# Fitting a minibinder to an intron-encoded fungal protein

A tryptophan sits among the leucines of a helix in the target, offering a broad aromatic surface to a partner. The target is the product of an intronic open reading frame in the rns gene of Agaricomycetes, or possibly one domain of it.

Target sequence: MNKEDSQFERMLTNAWVILKYLLFSHIMFKDMEKALFNLWLEWFVGFCDADANFQVFPKKRSYLTKEGILNEYYNIGYGFHIGLSIKDLPLLEKVKTQLNSIGHIYVYSHRDEARWAVTKKTELIYLIETVFEKQPLLTEHQRVRYARLKYGVLNNFNRVETLGEYEKFIHRNYVETNILDNYYTSGTAFDNWILGFVNGEGCFYVHKKGHLVFYIEHTDKQVLELIKTRLSLSPNILDRGNRNSTRKDTYSLTISSKKDILAIRSLCENPLLNKLEGQKLVQYNNWQVNA

The starting design is an 88-residue minibinder with two helices joined by a loop.

Starting sequence: SDPILEWKKELVKEAKAELNAAKALYKLAKIAYSAKEPGAKEAYKYFKKAYKEDKAKYKSYKKDVEESERQLRAEERYNRRGGGRRRR

Predicted starting complex, target first:
Amino acid sequence: MNKEDSQFERMLTNAWVILKYLLFSHIMFKDMEKALFNLWLEWFVGFCDADANFQVFPKKRSYLTKEGILNEYYNIGYGFHIGLSIKDLPLLEKVKTQLNSIGHIYVYSHRDEARWAVTKKTELIYLIETVFEKQPLLTEHQRVRYARLKYGVLNNFNRVETLGEYEKFIHRNYVETNILDNYYTSGTAFDNWILGFVNGEGCFYVHKKGHLVFYIEHTDKQVLELIKTRLSLSPNILDRGNRNSTRKDTYSLTISSKKDILAIRSLCENPLLNKLEGQKLVQYNNWQVNA
Amino acid sequence: SDPILEWKKELVKEAKAELNAAKALYKLAKIAYSAKEPGAKEAYKYFKKAYKEDKAKYKSYKKDVEESERQLRAEERYNRRGGGRRRR
């Protein structure tokens, strides 16, 4: 073995050692990136429980047979969207970017709406596999609507021959698992979900007497009870009834005691958790300084 | 300058840098695999997947910037033709 062969062997060994180090560093970087994304998903799914729309709808179609008979059928459309005030357009752009820039944002100035919509099948599959199968929705309403969308998209259920068949598909019962008992009872996952849910459904206002009030109204009493229990909030959840004949009963969780307000503020200010975003953050900041 | 568009452009730059790094590591892993280095097959499979994922991400971010640029140009053209607010 001459001097040149020994130097070449050392160069190959050093190159392989460097490649192993780069492999290890890259894996660690990707694992951290994935962990941060999963942390954000906890917030995002809470936000979807509040404000997302999982759409399934029939589209009537017709054609003439060779015999001249008019036949009718129904295509089934699937979509996902979040609509916010135009003031929250930056928030919608950030959300879209976190999800690989899927979908499209439409702006409807006449009704003060920015809408992020996902309608392409490949992009709906991306949402299913990357988001909702990894971080489950907690409200019963959204779990049922999501399960229906998931079934239709993944099984290519794109057409029915009668409206009766469509109605059977739409009214199929979603069978819940005990996901709430097992998934969100430990760690910070439920806290991040609460922050996302509050970002959509929470209301921060100052009473005319100057004290702080926070409340959530929602049709899902069980979810409000879990939030109350998690944050050790004092008030009973009130049944607001069905004020509009087109809506299910709503429930409210309203807090105003100094202890309960501190619990909400501690959640929103916790540096280990996701933050309120967009106009809700502005509302929160204005709220906490106007005591 | 549009702050959202500038932010998206920075994301494209970051995604491009990640893609270039993944491509280089994929090429190196392929060489090591061809040389039958121990563990090189697993490194090759890993970096091949990482490269494909980073490439898809970069393309998506770039497409989003291009769409936003077209939208901004259309808004500027509308405003020059008198679509904006007038004072008289």

All structures and binding effects described here are computed predictions, not measurements.

The target's tryptophan, Trp16, shares its helix with Leu19, Leu22, Leu23, His26 and Ile27. The binder's loop and adjoining helical turns cover this strip, while its far end meets a more polar target patch around Glu93, Thr97 and His104. Each mutant is made from the template, meaning the best design so far.

## 1. Glutamate 18 to threonine

Glu18, in the binder's first helix, forms a salt bridge with target Lys30 but lies near the like-charged Glu33. With threonine here, predicted binding is on par with the template's. Thr18 makes no steady contact, so losing an attraction may cancel relieving a repulsion. The change is not kept.

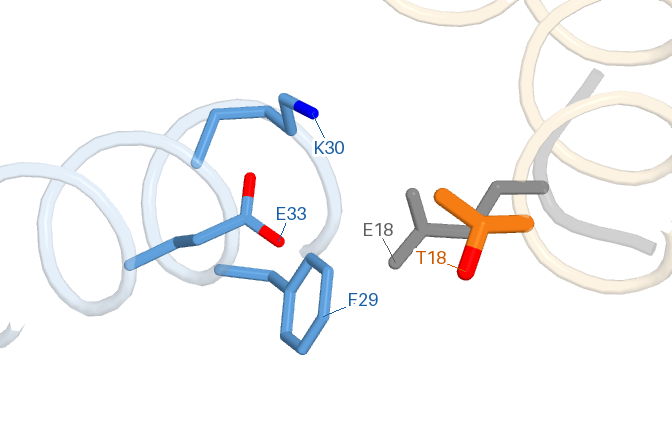
Glutamate 18 (gray) to threonine (orange), with target Phe29, Lys30 and Glu33 in blue. Each close-up shows one of several predicted models, with close polar atoms joined by dashes; the discussion ignores those that don't recur across predictions.

## 2. Alanine 32 to isoleucine

Ala32, late in the binder's first helix, rests against target Trp16. The isoleucine mutant is predicted to bind far more tightly than the template.

Ile32 touches target Ala15 and Leu19 as well as Trp16. Other binder residues gain partners too: Ala35 meets Leu12, Ala43 meets Trp16, and Phe47 meets Leu19. The branched hydrocarbon probably fills space that a methyl group leaves open, shielding more nonpolar surface from water. This mutant becomes the template.

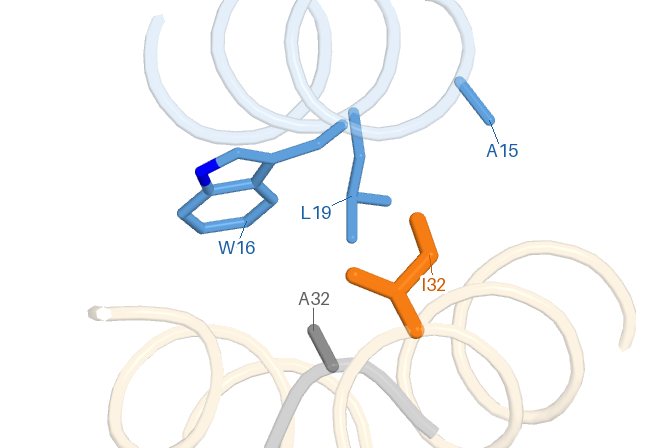
Alanine 32 to isoleucine, beside target Ala15, Trp16 and Leu19.

## 3. Serine 68 to threonine

Ser68, in the binder's second helix, has no lasting contact with the target. When threonine is introduced, modelled binding is essentially unchanged. Thr68 also finds no partner, so its extra methyl group presumably has nothing to bury against. Serine stays.

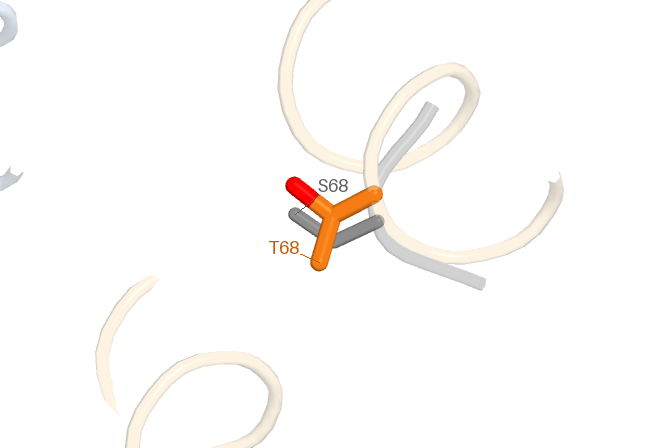
Serine 68 to threonine, with no target residue near enough to draw.

## 4. Changes at positions 28, 43, 47 and 60

This mutant combines leucine 28 to phenylalanine in the first helix with alanine 43 to arginine, phenylalanine 47 to leucine and serine 60 to alanine in the second. In the template, Leu28 touches target Leu19, Ala43 touches Trp16, and Phe47 lies against Leu19, Leu23 and His26. Ser60 hydrogen-bonds to the target backbone at Asn100. The binder bearing these changes is predicted to stick less well than the template.

The binder shifts. Phe28 still meets target Leu19, but Arg43 moves to Ile27, Leu47 sits on Leu23 and Ile27, and Ala60 only grazes Asn100 and Ser101. Binder Leu25 and Ala29 gain contact with Leu23, while Ile32 loses Ala15 and Leu19, and Ala35 loses Leu12. A long, charged arginine may fit poorly beside Trp16, and leucine may not replace an aromatic ring, but the effects cannot be separated. The mutant is set aside.

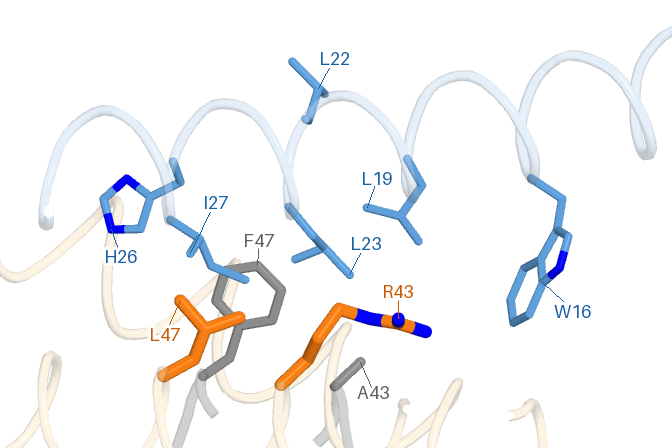
Phenylalanine 47 to leucine and alanine 43 to arginine, with target Trp16, Leu19, Leu22, Leu23, His26 and Ile27.

## 5. Alanine 29 to glutamine

Ala29, in the binder's first helix, lies against target Leu19. If it becomes glutamine, the binder is expected to bind far worse. Gln29 still touches Leu19, but binder Ala35 loses target Leu12. A longer, polar side chain probably crowds this close nonpolar contact and buries an amide that would prefer water. Alanine stays.

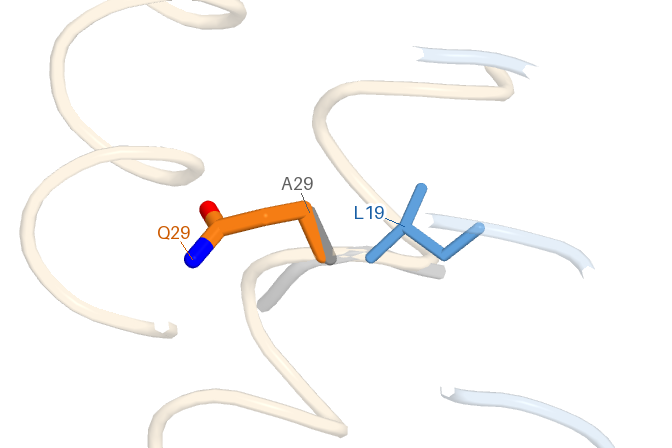
Alanine 29 to glutamine, next to target Leu19.

## 6. Changes at positions 18, 28, 60 and 67

The changes are glutamate 18 to lysine, leucine 28 to phenylalanine, serine 60 to alanine and glutamate 67 to threonine. In the template, Glu18 lies near target Glu33, Leu28 touches Leu19, Ser60 bonds to the Asn100 backbone, and Glu67 brushes Lys96 and His104. For this mutant, we would expect stronger binding than the template's.

Lys18 turns a repulsion into a salt bridge with target Glu33, and Phe28 spreads its ring across Ala15, Ile18, Leu19 and Leu22. Ala60 and Thr67 hardly reach the target. Binder Ala43 gains Leu19, while Asp54 loses its salt bridge to target Lys30.

Charge matching and broader nonpolar contact are plausible causes, though neither is tested alone. Phe28 and Ala60 also occur in mutant 4, so a combination's result is no verdict on each member. All four changes enter the template.

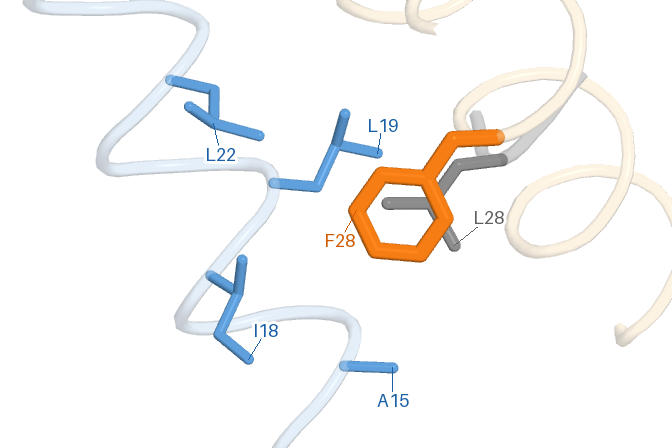
Leucine 28 to phenylalanine, with target Ala15, Ile18, Leu19 and Leu22.

## 7. Phenylalanine 47 to arginine

Binder Phe47 covers target Leu19, Leu23 and His26. With arginine here, predicted binding is far looser than the template's. No reliable bound arrangement emerges, so new contacts cannot be described. The likely cost is exchanging a nonpolar ring for a charge that leucines cannot stabilize. Phenylalanine stays.

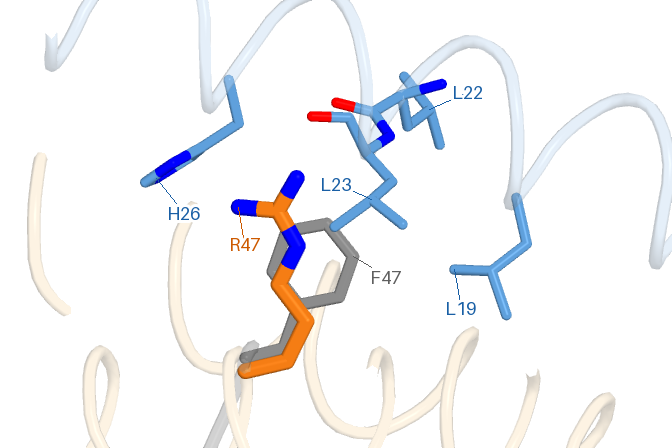
Phenylalanine 47 to arginine, overlaid on the template's pose with target Leu19, Leu22, Leu23 and His26.

## 8. Glutamine 71 to arginine

Gln71, in the binder's second helix, hydrogen-bonds to target His104. The arginine mutant should, by prediction, bind about as well as the template. Arg71 gives up that bond and merely skims target Leu89, Glu93 and Val107. A peripheral hydrogen bond may be worth little because water can replace it. The template is unchanged.

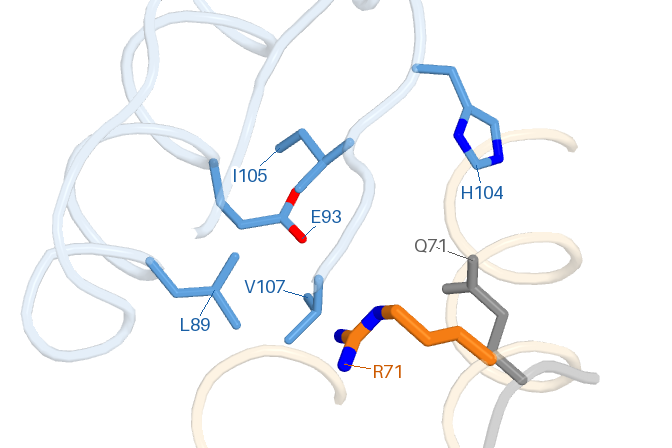
Glutamine 71 to arginine, near target Leu89, Glu93, His104, Ile105 and Val107.

## 9. Changes at positions 4, 7, 38 and 46

Here isoleucine 4 to lysine joins tryptophan 7 to tyrosine, proline 38 to lysine and tyrosine 46 to glutamine. In the binder's first helix, Ile4 touches target Leu89, Pro90 and Glu93, and Trp7 lies over Glu93, Lys94 and Thr97. Pro38, in the loop, grazes target Trp16. Tyr46, in the second helix, contacts target Leu23, His26 and Ile27 and hydrogen-bonds to His26. When these changes are introduced, predicted binding is greatly weakened.

The binder can no longer be placed with confidence. Losing nonpolar surface at both patches may be responsible, but no single change can be blamed. None is kept.

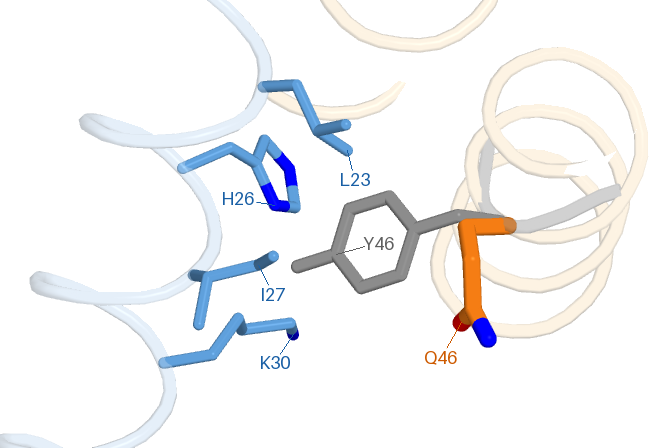
Tyrosine 46 to glutamine, overlaid on the template's pose with target Leu23, His26, Ile27 and Lys30.

## 10. Changes at positions 7, 29, 35 and 43

This mutant takes tryptophan 7 to lysine, alanine 29 to isoleucine, alanine 35 to tyrosine and alanine 43 to tyrosine. In the template, Trp7 covers target Glu93, Lys94 and Thr97, Ala29 meets Leu19, Ala35 meets Leu12, and Ala43 meets Trp16 and Leu19. The resulting binder is predicted to stick far worse than the template.

Its position on the target is uncertain. Bulky replacements for the alanines may hold the helices off the target, and losing the tryptophan ring may add to the cost. The template stands.

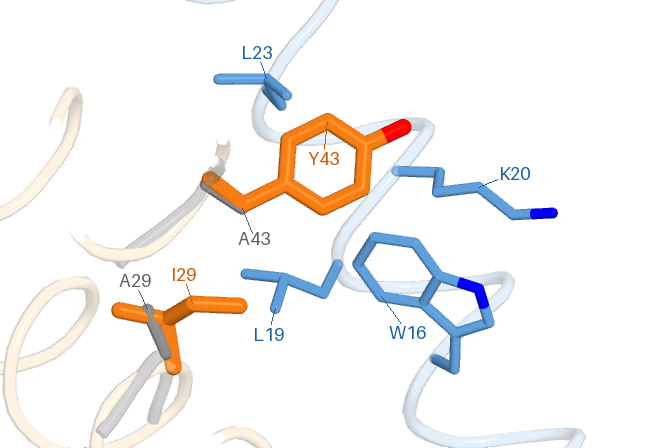
Alanine 43 to tyrosine and alanine 29 to isoleucine, overlaid on the template's pose with target Trp16, Leu19, Lys20 and Leu23.

## 11. Threonine 67 to glutamate

Thr67, in the binder's second helix, only just reaches target His104. If glutamate is restored, the binder is expected to bind about equally well. Glu67 rests against His104, binder Asp54 regains its bridge to Lys30, and binder Tyr61 loses its packing against Thr97. This reversal suggests that Thr67 contributes little to the gain in mutant 6. The template keeps threonine.

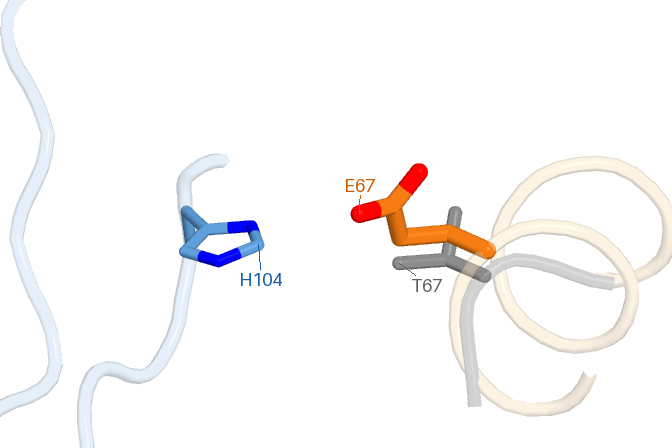
Threonine 67 to glutamate, beside target His104.

## 12. Tyrosine 46 to histidine

Binder Tyr46 lies against target Leu23, His26 and Ile27, with a hydrogen bond to His26. For the histidine mutant, we would expect binding on par with the template's.

His46 preserves the hydrogen bond and the packing against Leu23 and Ile27. Binder Ala43 gains Leu23, Phe47 gains Leu22 and Asp54 pairs with Lys30, while Tyr61 stops packing against Thr97. A smaller ring that can still hydrogen-bond apparently does much the same job. Tyrosine is retained.

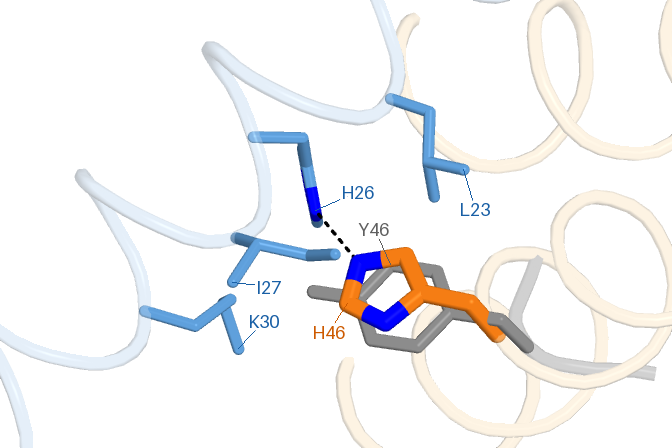
Tyrosine 46 to histidine, with target Leu23, His26, Ile27 and Lys30.

## 13. Arginine 81 to asparagine

Arg81, late in the binder's second helix, has no regular partner on the target. With asparagine here, computed binding is about level with the template's. Asn81 is equally unengaged, which probably explains the indifference. The change is not kept.

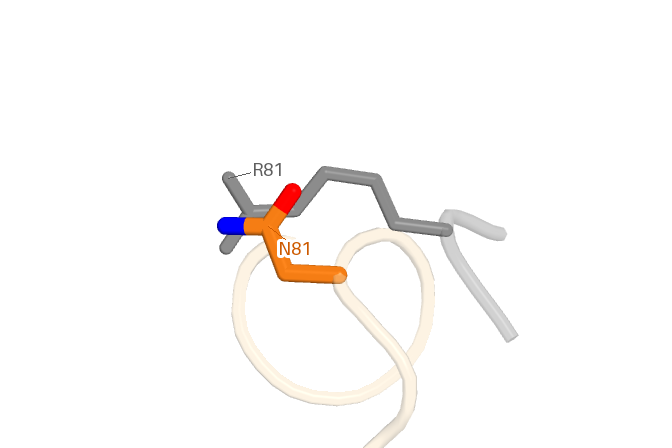
Arginine 81 to asparagine, with no target residue close enough to show.

## 14. Alanine 50 to arginine

Ala50, in the binder's second helix, makes only glancing contact with target His26. The arginine mutant is predicted to bind far less tightly than the template.

The binder adopts a different pose, in which Arg50 forms a salt bridge with target Glu42 and touches Thr188 and Ala189. Arginine probably lacks room in the original interface, and a salt bridge elsewhere seems poor compensation. Alanine stays.

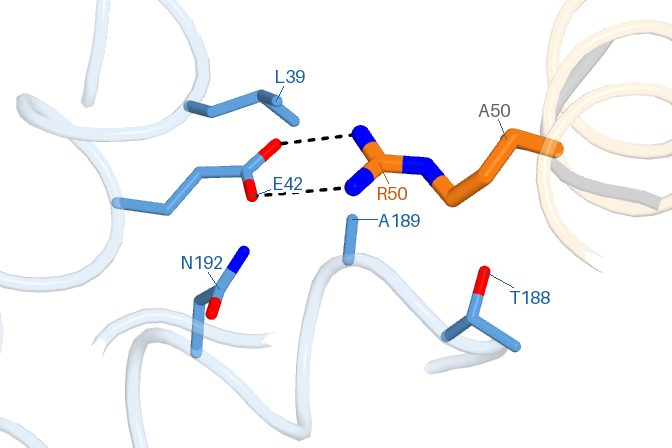
Alanine 50 to arginine, with the template overlaid on the new pose near target Leu39, Glu42, Thr188, Ala189 and Asn192.

## The resulting design

The best design is mutant 6, which carries Ile32 from mutant 2 together with Lys18, Phe28, Ala60 and Thr67. Its interface is modelled with confidence, and its predicted binding is far better than the starting design's.

Final sequence: SDPILEWKKELVKEAKAKLNAAKALYKFAKIIYSAKEPGAKEAYKYFKKAYKEDKAKYKAYKKDVETSERQLRAEERYNRRGGGRRRR

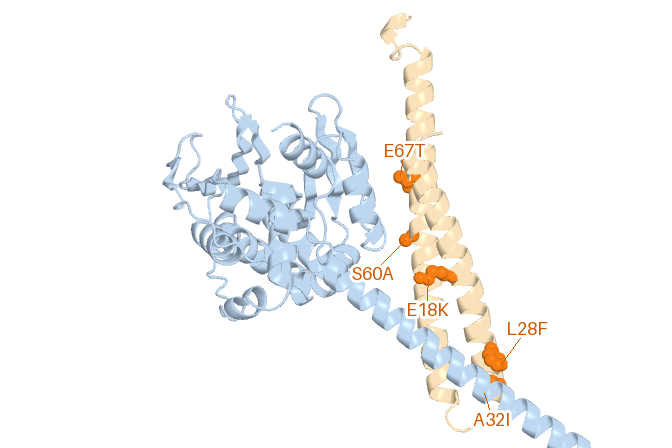
The final complex, with the target pale blue, the binder pale orange and side chains that differ from the start as orange spheres.

## What this target wants from a binder

The predictions favor close nonpolar coverage of the target helix around Trp16, Leu19 and Leu23. The clearest evidence supports a branched hydrophobic residue at binder position 32 and a nonpolar ring at 47. Position 46 accepts either tyrosine or histidine, both rings that can hydrogen-bond to target His26. Phenylalanine at 28 and lysine at 18, facing target Glu33, are favored only as part of a combination.

At the polar patch, the modelled interface rests on binder Ile4, Trp7, Leu11 and Tyr61, with salt bridges from Lys8 to target Glu93 and from Asp64 to target Lys96. None of these is tested alone. The single changes at binder positions 67, 68, 71 and 81 make little predicted difference.

The predictions also favor keeping alanine at binder positions 29 and 50 and, less certainly, at 35 and 43. They argue against long or bulky side chains at these close approaches, and against placing a charge on the target's leucine-rich strip.